User: The target is small ribosomal subunit protein bS20: MANHKSAQKRIRQTKTRTERNRYYKTRIKNIVRDLREAVLNKDVAKAQEALKIANKELHKYVSKGILKKNTAARKVSRLNASVKKIAQSA

The starting minibinder is: SERRRARKDDLIGRAEIQIELIAEDGAEGVSARLQRVLDAALDGESSDEIRRLAEEALEEARKTSRDHAEMIENLRSAVEELARVLQ

Predicted structure:
């Protein structure tokens, strides 16, 4: 069973990676998902609140050195544009 | 050691955030290539292999998004900085 050892290695590493992936991905994934859902529902108040949370999180990544300042600003600008669209249509 | 573990956890966290942000922008090919870089780091692959995979991800990102290329370049710089500090 020569291929069995390779499969066992992948299983062990997958479990550890999955735990780390869930932790880090869940924070930002949920923030952006909540913003997108508020925009789809045309809920301006919730979308504006979600944008504030996303803005804070993205700039936390700048302070941690994960993103450049201008990259975070451009991402926030794109998210803000979607919120402004529904606010202007109200 | 605690310092090495903390720096490794920081690298993993940076990669996970970037993978999610790139996927959220719809650039799934770039995100998947960055996932391979992360997997190679978690698997304990050589620094040369990790660098090679990061260069492939960066080349793909340059074709599609300057912001994604900046994210991957920043991650590569962090890996190199950590390697210097551990020496």
């Amino acid at each position: 069973m020569a291929n069995h050892k390779s499969a066992q290695k992948r299983i062990r590493q997958t479990k550890t990676r999955t735990e780390r992936n869930r932790y880090y991905k869940t924070r930002i994934k949920n923030i952006v998902r909540d913003l997108r859902e508020a925009v789809l529902n045309k809920d301006v108040a919730k979308a504006q609140e979600a944008l504030k949370i996303a803005n804070k999180e993205l700039h936390k990544y700048v302070s941690k050195g994960i993103l450049k300042k201008n990259t975070a600003a451009r991402k926030v600008s794109r998210l803000n544009a979607s919120v402004k669209k529904i606010a202007q249509s109200a | 050691s605690e310092r090495r573990r903390a720096r490794k956890d920081d690298l993993i966290g940076r990669a996970e955030i970037q993978i999610e942000l790139i996927a959220e922008d719809g650039a799934e090919g770039v995100s998947a290539r960055l996932q391979r870089v992360l997997d190679a780091a978690l698997d304990g692959e050589s620094s040369d292999e990790i660098r090679r995979l990061a260069e492939e991800a960066l080349e793909e990102a340059r074709k599609t998004s300057r912001d994604h290329a900046e994210m991957i370049e920043n991650l590569r710089s962090a890996v190199e900085e950590l390697a210097r500090v551990l020496q």

Advisor: All structures here are predicted, and each verdict on binding is computed from them rather than measured.

User: What does I17→V/D67→N do to the binder?

Advisor: It becomes much less likely to bind, by the model, and has no reliable pose. Binder I17 originally rests against target Y61 and I66, while D67 forms salt bridges with target R74 and R78. Shrinking the hydrophobic side chain or removing the charge could each be responsible.

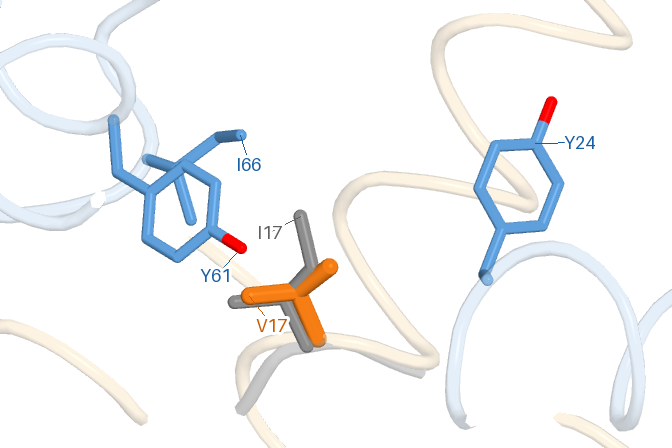
I17→V overlaid on the earlier pose, with the old side chain gray, the new one orange and target Y24, Y61 and I66 blue. Throughout, dashed lines are the polar contacts of just the one model drawn; a bond that most other predictions lack is treated as absent in the text.

User: And E20→V/D39→N?

Advisor: The model makes this more likely to bind, and it becomes the working design. V20 keeps the glutamate's contacts with target I28 and K29 and adds V32, while binder position 39 has no stable contact either way. Valine plausibly suits this largely nonpolar patch, though its effect is not isolated.

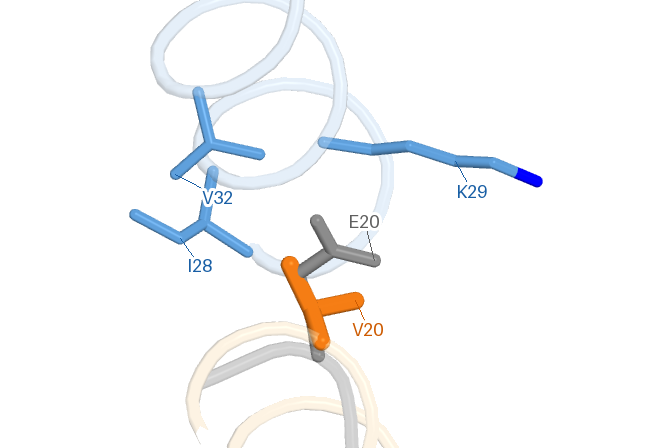
E20→V near target I28, K29 and V32, with the old binder overlaid on the new pose.

User: What about R66→S/M71→R?

Advisor: Binding is predicted to be far less likely, with no dependable pose. Binder R66 has no lasting contact, but M71 touches target L67. Arginine there may disturb that packing and bring positive charge to an already basic surface.

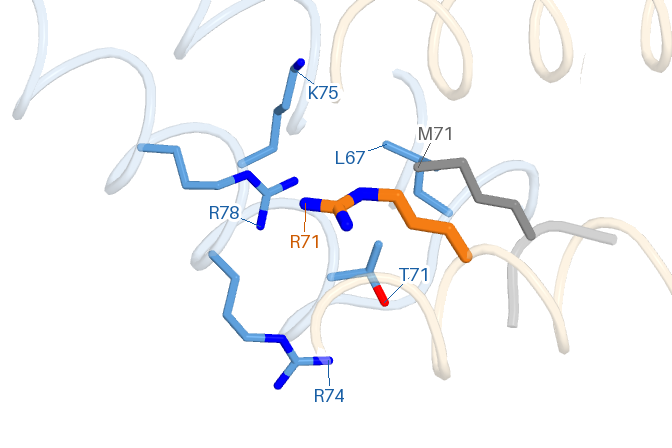
M71→R overlaid on the earlier pose, near target L67, T71, R74, K75 and R78.

User: How does R5→S/V20→M fare?

Advisor: It is less likely to bind, by the model. Binder position 5 makes no regular contact before or after. M20 keeps target K29 but trades I28 and V32 for K25, and the pose shifts, separating binder I17 from target Y61. Methionine may be too long to sit where valine does.

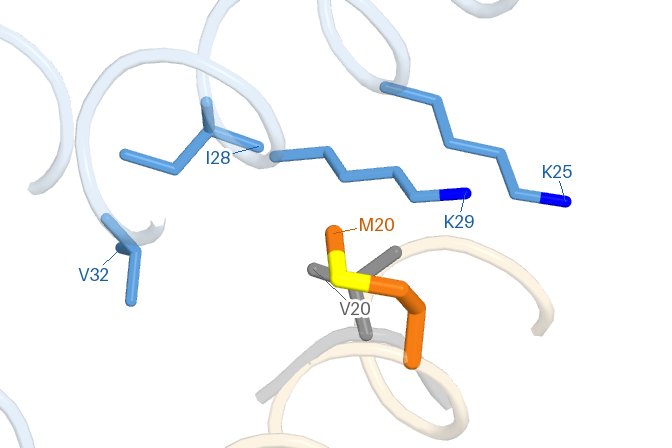
V20→M beside target K25, I28, K29 and V32.

User: And I17→L/R66→E?

Advisor: The model rates it much less likely to bind and cannot place it reliably. Since binder R66 has no stable partner, I17 is the likelier cause: leucine branches differently and may fit target Y61 and I66 poorly. The charge reversal could also contribute.

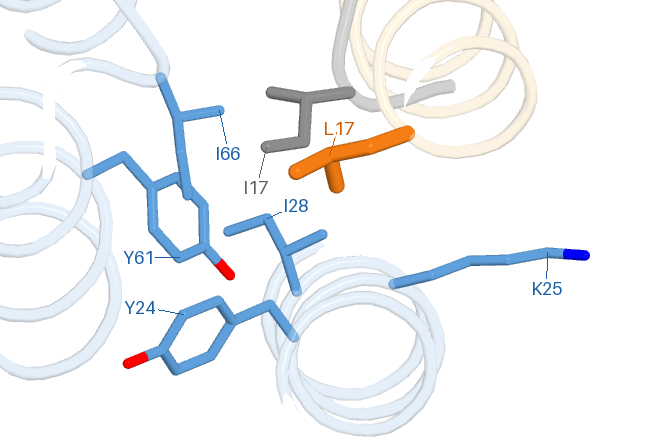
I17→L among target Y24, K25, I28, Y61 and I66.

User: What happens with D9→E/V20→L?

Advisor: Predicted binding becomes less likely. Binder position 9 only grazes the target with either acid. Like methionine, L20 contacts target K25 and K29, loses I28 and V32, and comes with a shifted pose, again suggesting a poor fit for longer side chains.

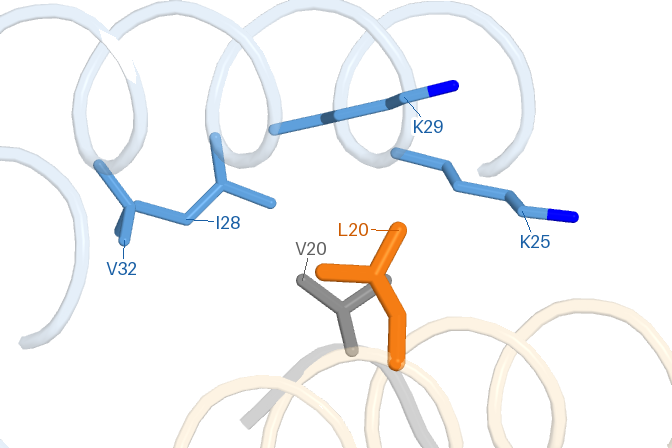
V20→L beside target K25, I28, K29 and V32.

User: And D9→E/E70→D?

Advisor: This is less likely to bind, according to the model. Binder E70 touches target K68, hydrogen-bonds to T71 and pairs with R74, whereas D70 holds none of these. With binder position 9 still marginal, aspartate's shorter reach is a plausible cause.

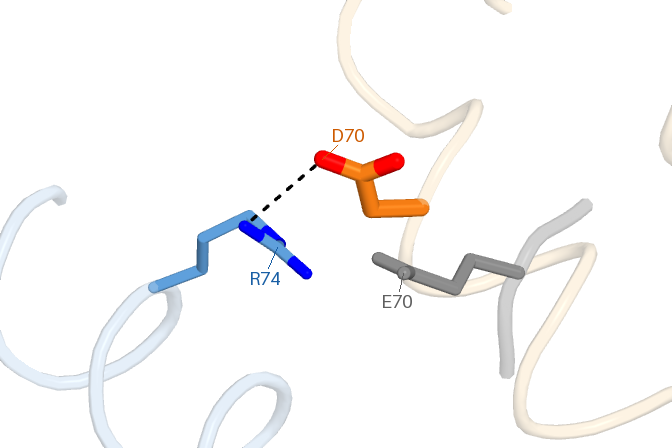
E70→D near target R74, with the old binder overlaid on the new pose.

User: What does D9→Y/E24→V give?

Advisor: A design far less likely to bind, by the model, with no trustworthy pose. Binder E24 lies against target V32 and forms a salt bridge with K75, which valine cannot do. That loss may matter most, though a bulky tyrosine at the interface's edge could interfere too.

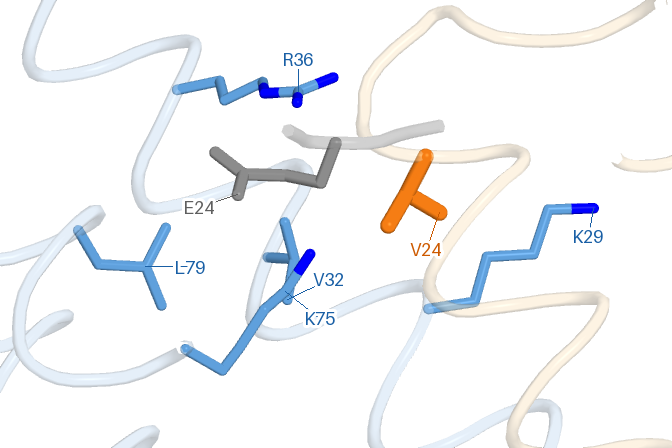
E24→V near target K29, V32, R36, K75 and L79.

User: How about R14→E/I17→Y?

Advisor: The model finds binding much less likely and settles on no pose. Binder R14 hydrogen-bonds to the backbone of target G65 and, along with binder I17, covers target I66. Glutamate cannot donate that bond, and tyrosine may crowd the patch, so either mutation could explain it.

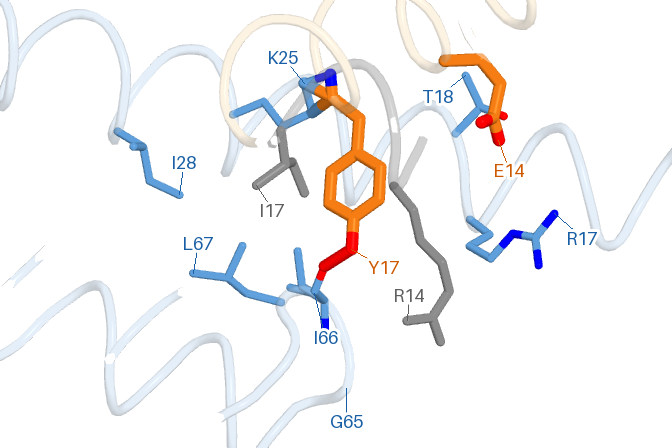
R14→E/I17→Y with target residues including I28, G65, I66 and L67.

User: And L21→F/E70→Y?

Advisor: It is far less likely to bind in the prediction, and its placement is uncertain. Binder L21 nestles among target I28, L58 and L67, where phenylalanine may be too large. Tyrosine also removes the charge that pairs binder E70 with target R74.

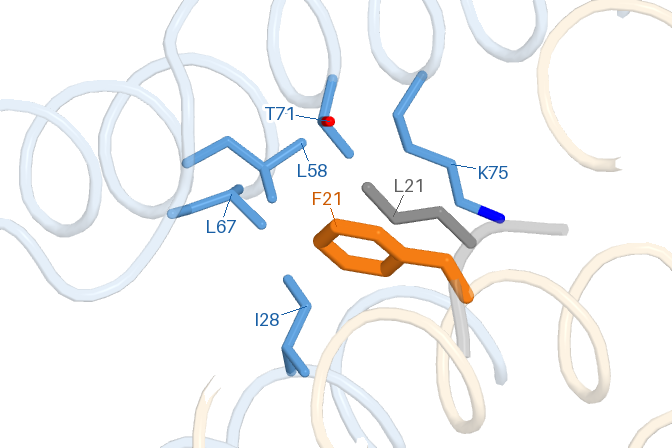
L21→F among target I28, L58, L67, T71 and K75.

User: What about D9→E/V20→A?

Advisor: By the model, binding is much less likely. A20 touches target K25 and K29 but loses I28 and V32, and a new salt bridge from binder E9 to target R17 does not compensate. The leucine step also carries E9 and falls less, so alanine appears too small.

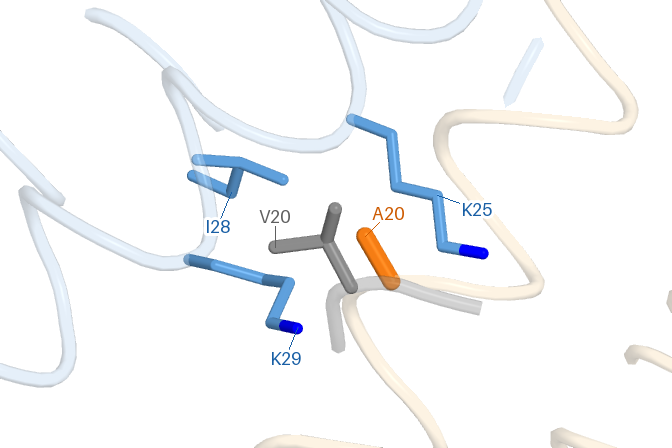
V20→A near target K25, I28 and K29, with the old binder overlaid on the new pose.

User: And D25→H/N74→D?

Advisor: This comes out far less likely to bind, with no convincing modelled pose. Binder D25 pairs with target K75 and R78, which a mostly neutral histidine would do poorly. Binder N74 hydrogen-bonds to the backbone of target G65, and aspartate lacks its donor group. Either loss may be decisive.

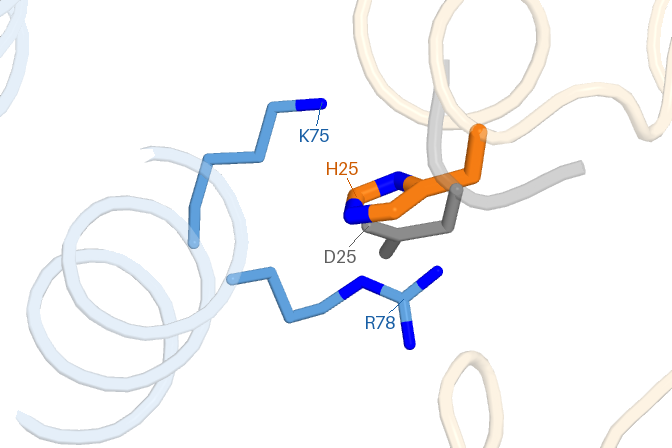
D25→H beside target K75 and R78.

User: What does G13→E/L34→G do?

Advisor: It makes the binder much more likely to bind, by the model, and both mutations enter the working design. E13 only brushes target K64, where glycine has no stable contact, and binder position 34 has none before or after. Elsewhere, binder R14 moves its hydrogen bond from the backbone of target G65 to K64, and binder Q18 gains one to the backbone of target I66. These modest changes do not explain so large a gain.

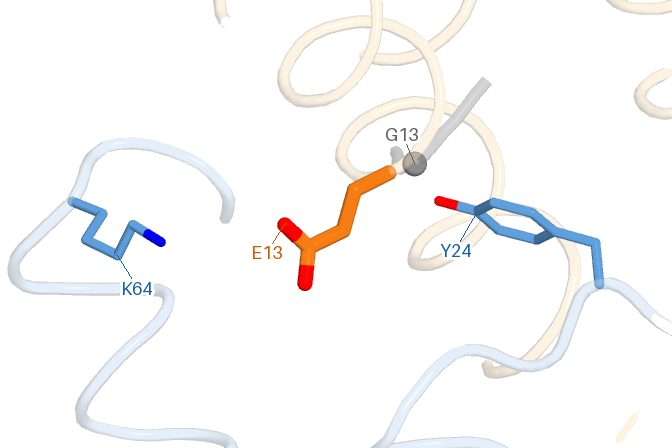
G13→E near target Y24 and K64, with the old binder overlaid on the new pose.

User: And E16→A/L42→H?

Advisor: The model judges it more likely to bind, so it becomes the working design. A16 largely gives up the contact with target T26. Where L42 only grazes target R20, H42 lies against target R22 and hydrogen-bonds to it. Binder Q35 and L38 also gain contact with target Y24, suggesting that the second helix broadens the interface, though neither mutation can be credited alone.

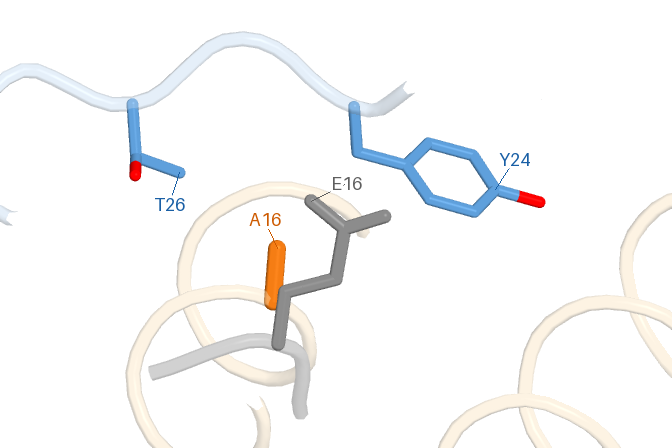
E16→A beside target Y24 and T26.

User: How does N39→D/E70→D fare?

Advisor: It is about as likely to bind, by the model, and the working design stays. D39 keeps a hydrogen bond to target Y24 and swaps contacts with R20 for a salt bridge to R22. D70 loses the hydrogen bond to target T71 but pairs with K68. These exchanges may cancel out.

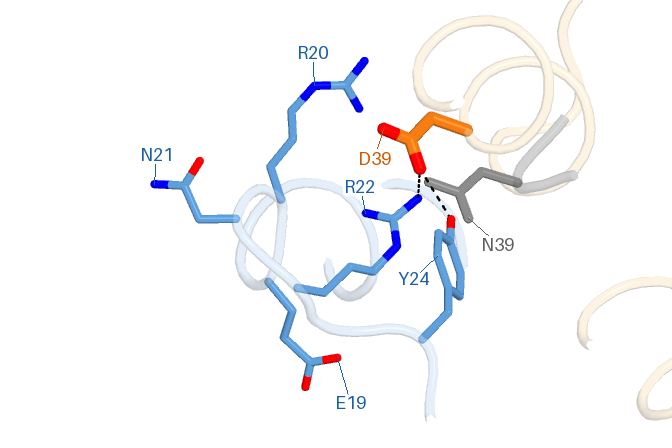
N39→D near target R20, R22 and Y24.

User: What about R14→I/H42→L?

Advisor: Binding is much less likely in the model, which offers no firm pose. Neither new side chain can make the hydrogen bonds from binder R14 to the target's K64 backbone and from binder H42 to target R22. Earlier designs dock with L42, so suspicion falls more on I14.

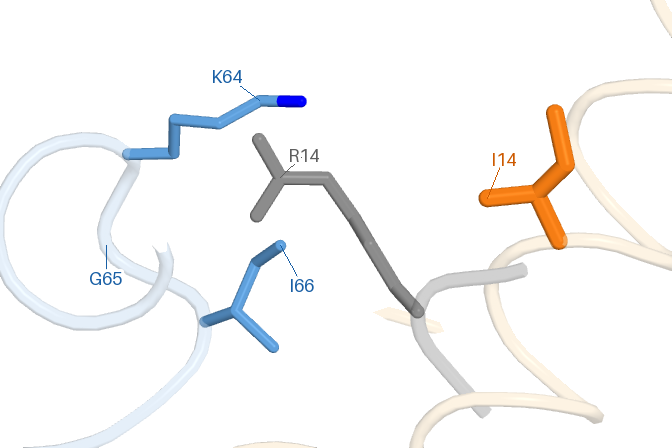
R14→I overlaid on the earlier pose, near target K64, G65 and I66.

User: And V20→A/N39→D?

Advisor: The model makes it far less likely to bind. The pose shifts, with A20 meeting target Y24 and K25 instead of I28 and K29, and D39 leaving target R20 and Y24 to pair with R17. Since D39 is tolerated alongside D70 and both A20 steps fall sharply, alanine is the likelier cause.

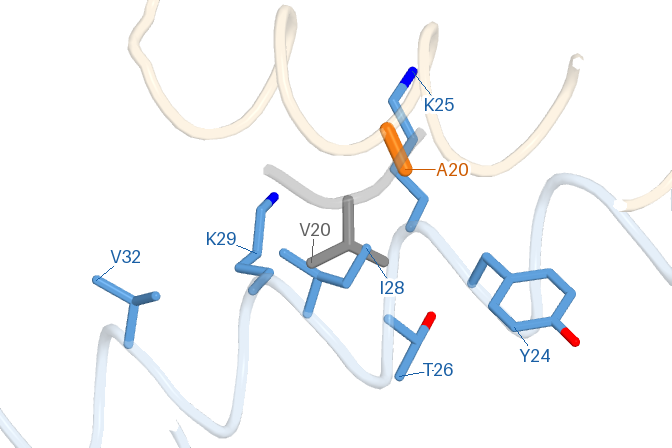
V20→A among target residues including Y24, K25, I28 and K29.

User: Which design ranks highest overall?

Advisor: The one carrying G13→E/E16→A/E20→V/L34→G/D39→N/L42→H, which has a confidently predicted interface and is much more likely to bind than the start, by the model: SERRRARKDDLIERAAIQIVLIAEDGAEGVSARGQRVLNAAHDGESSDEIRRLAEEALEEARKTSRDHAEMIENLRSAVEELARVLQ

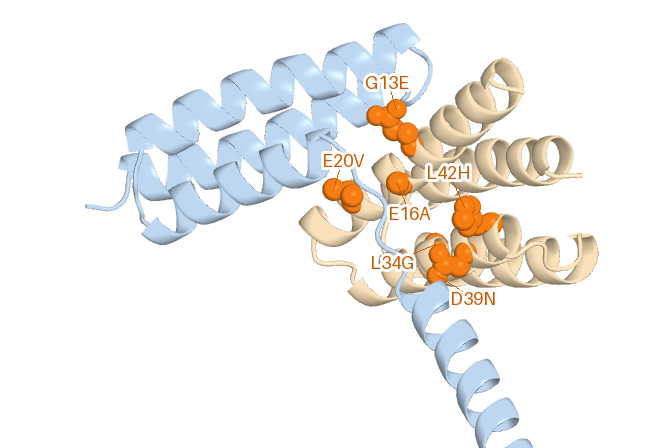
The whole final complex, with the target pale blue, the binder pale orange and side chains that differ from the start as orange spheres.

User: What does this target want from a binder?

Advisor: The predictions favor closely fitted hydrophobic side chains on the binder's first helix: I17 against target Y61 and I66, V20 against target I28 and K29, and L21 among target I28, L58 and L67. Around them, they favor acids, with binder E24, D25 and D67 meeting the target's basic R74, K75 and R78, and binder E70 reaching target K68 and T71.

Hydrogen-bond donors at binder R14, Q18 and N74 hold the backbone of the target's K64 to I66 loop. On the second helix, polar Q35, N39 and H42, nonpolar L38 and acidic D43 extend the interface over target R20, R22 and Y24.

Because the mutations come in pairs, single-position lessons are mostly inferences. Still, the predictions disfavor reshaping binder I17, lengthening or shrinking V20, enlarging L21, replacing R14, removing the charge at 24, 25 or 67, and placing arginine at 71 beside the target's basic patch.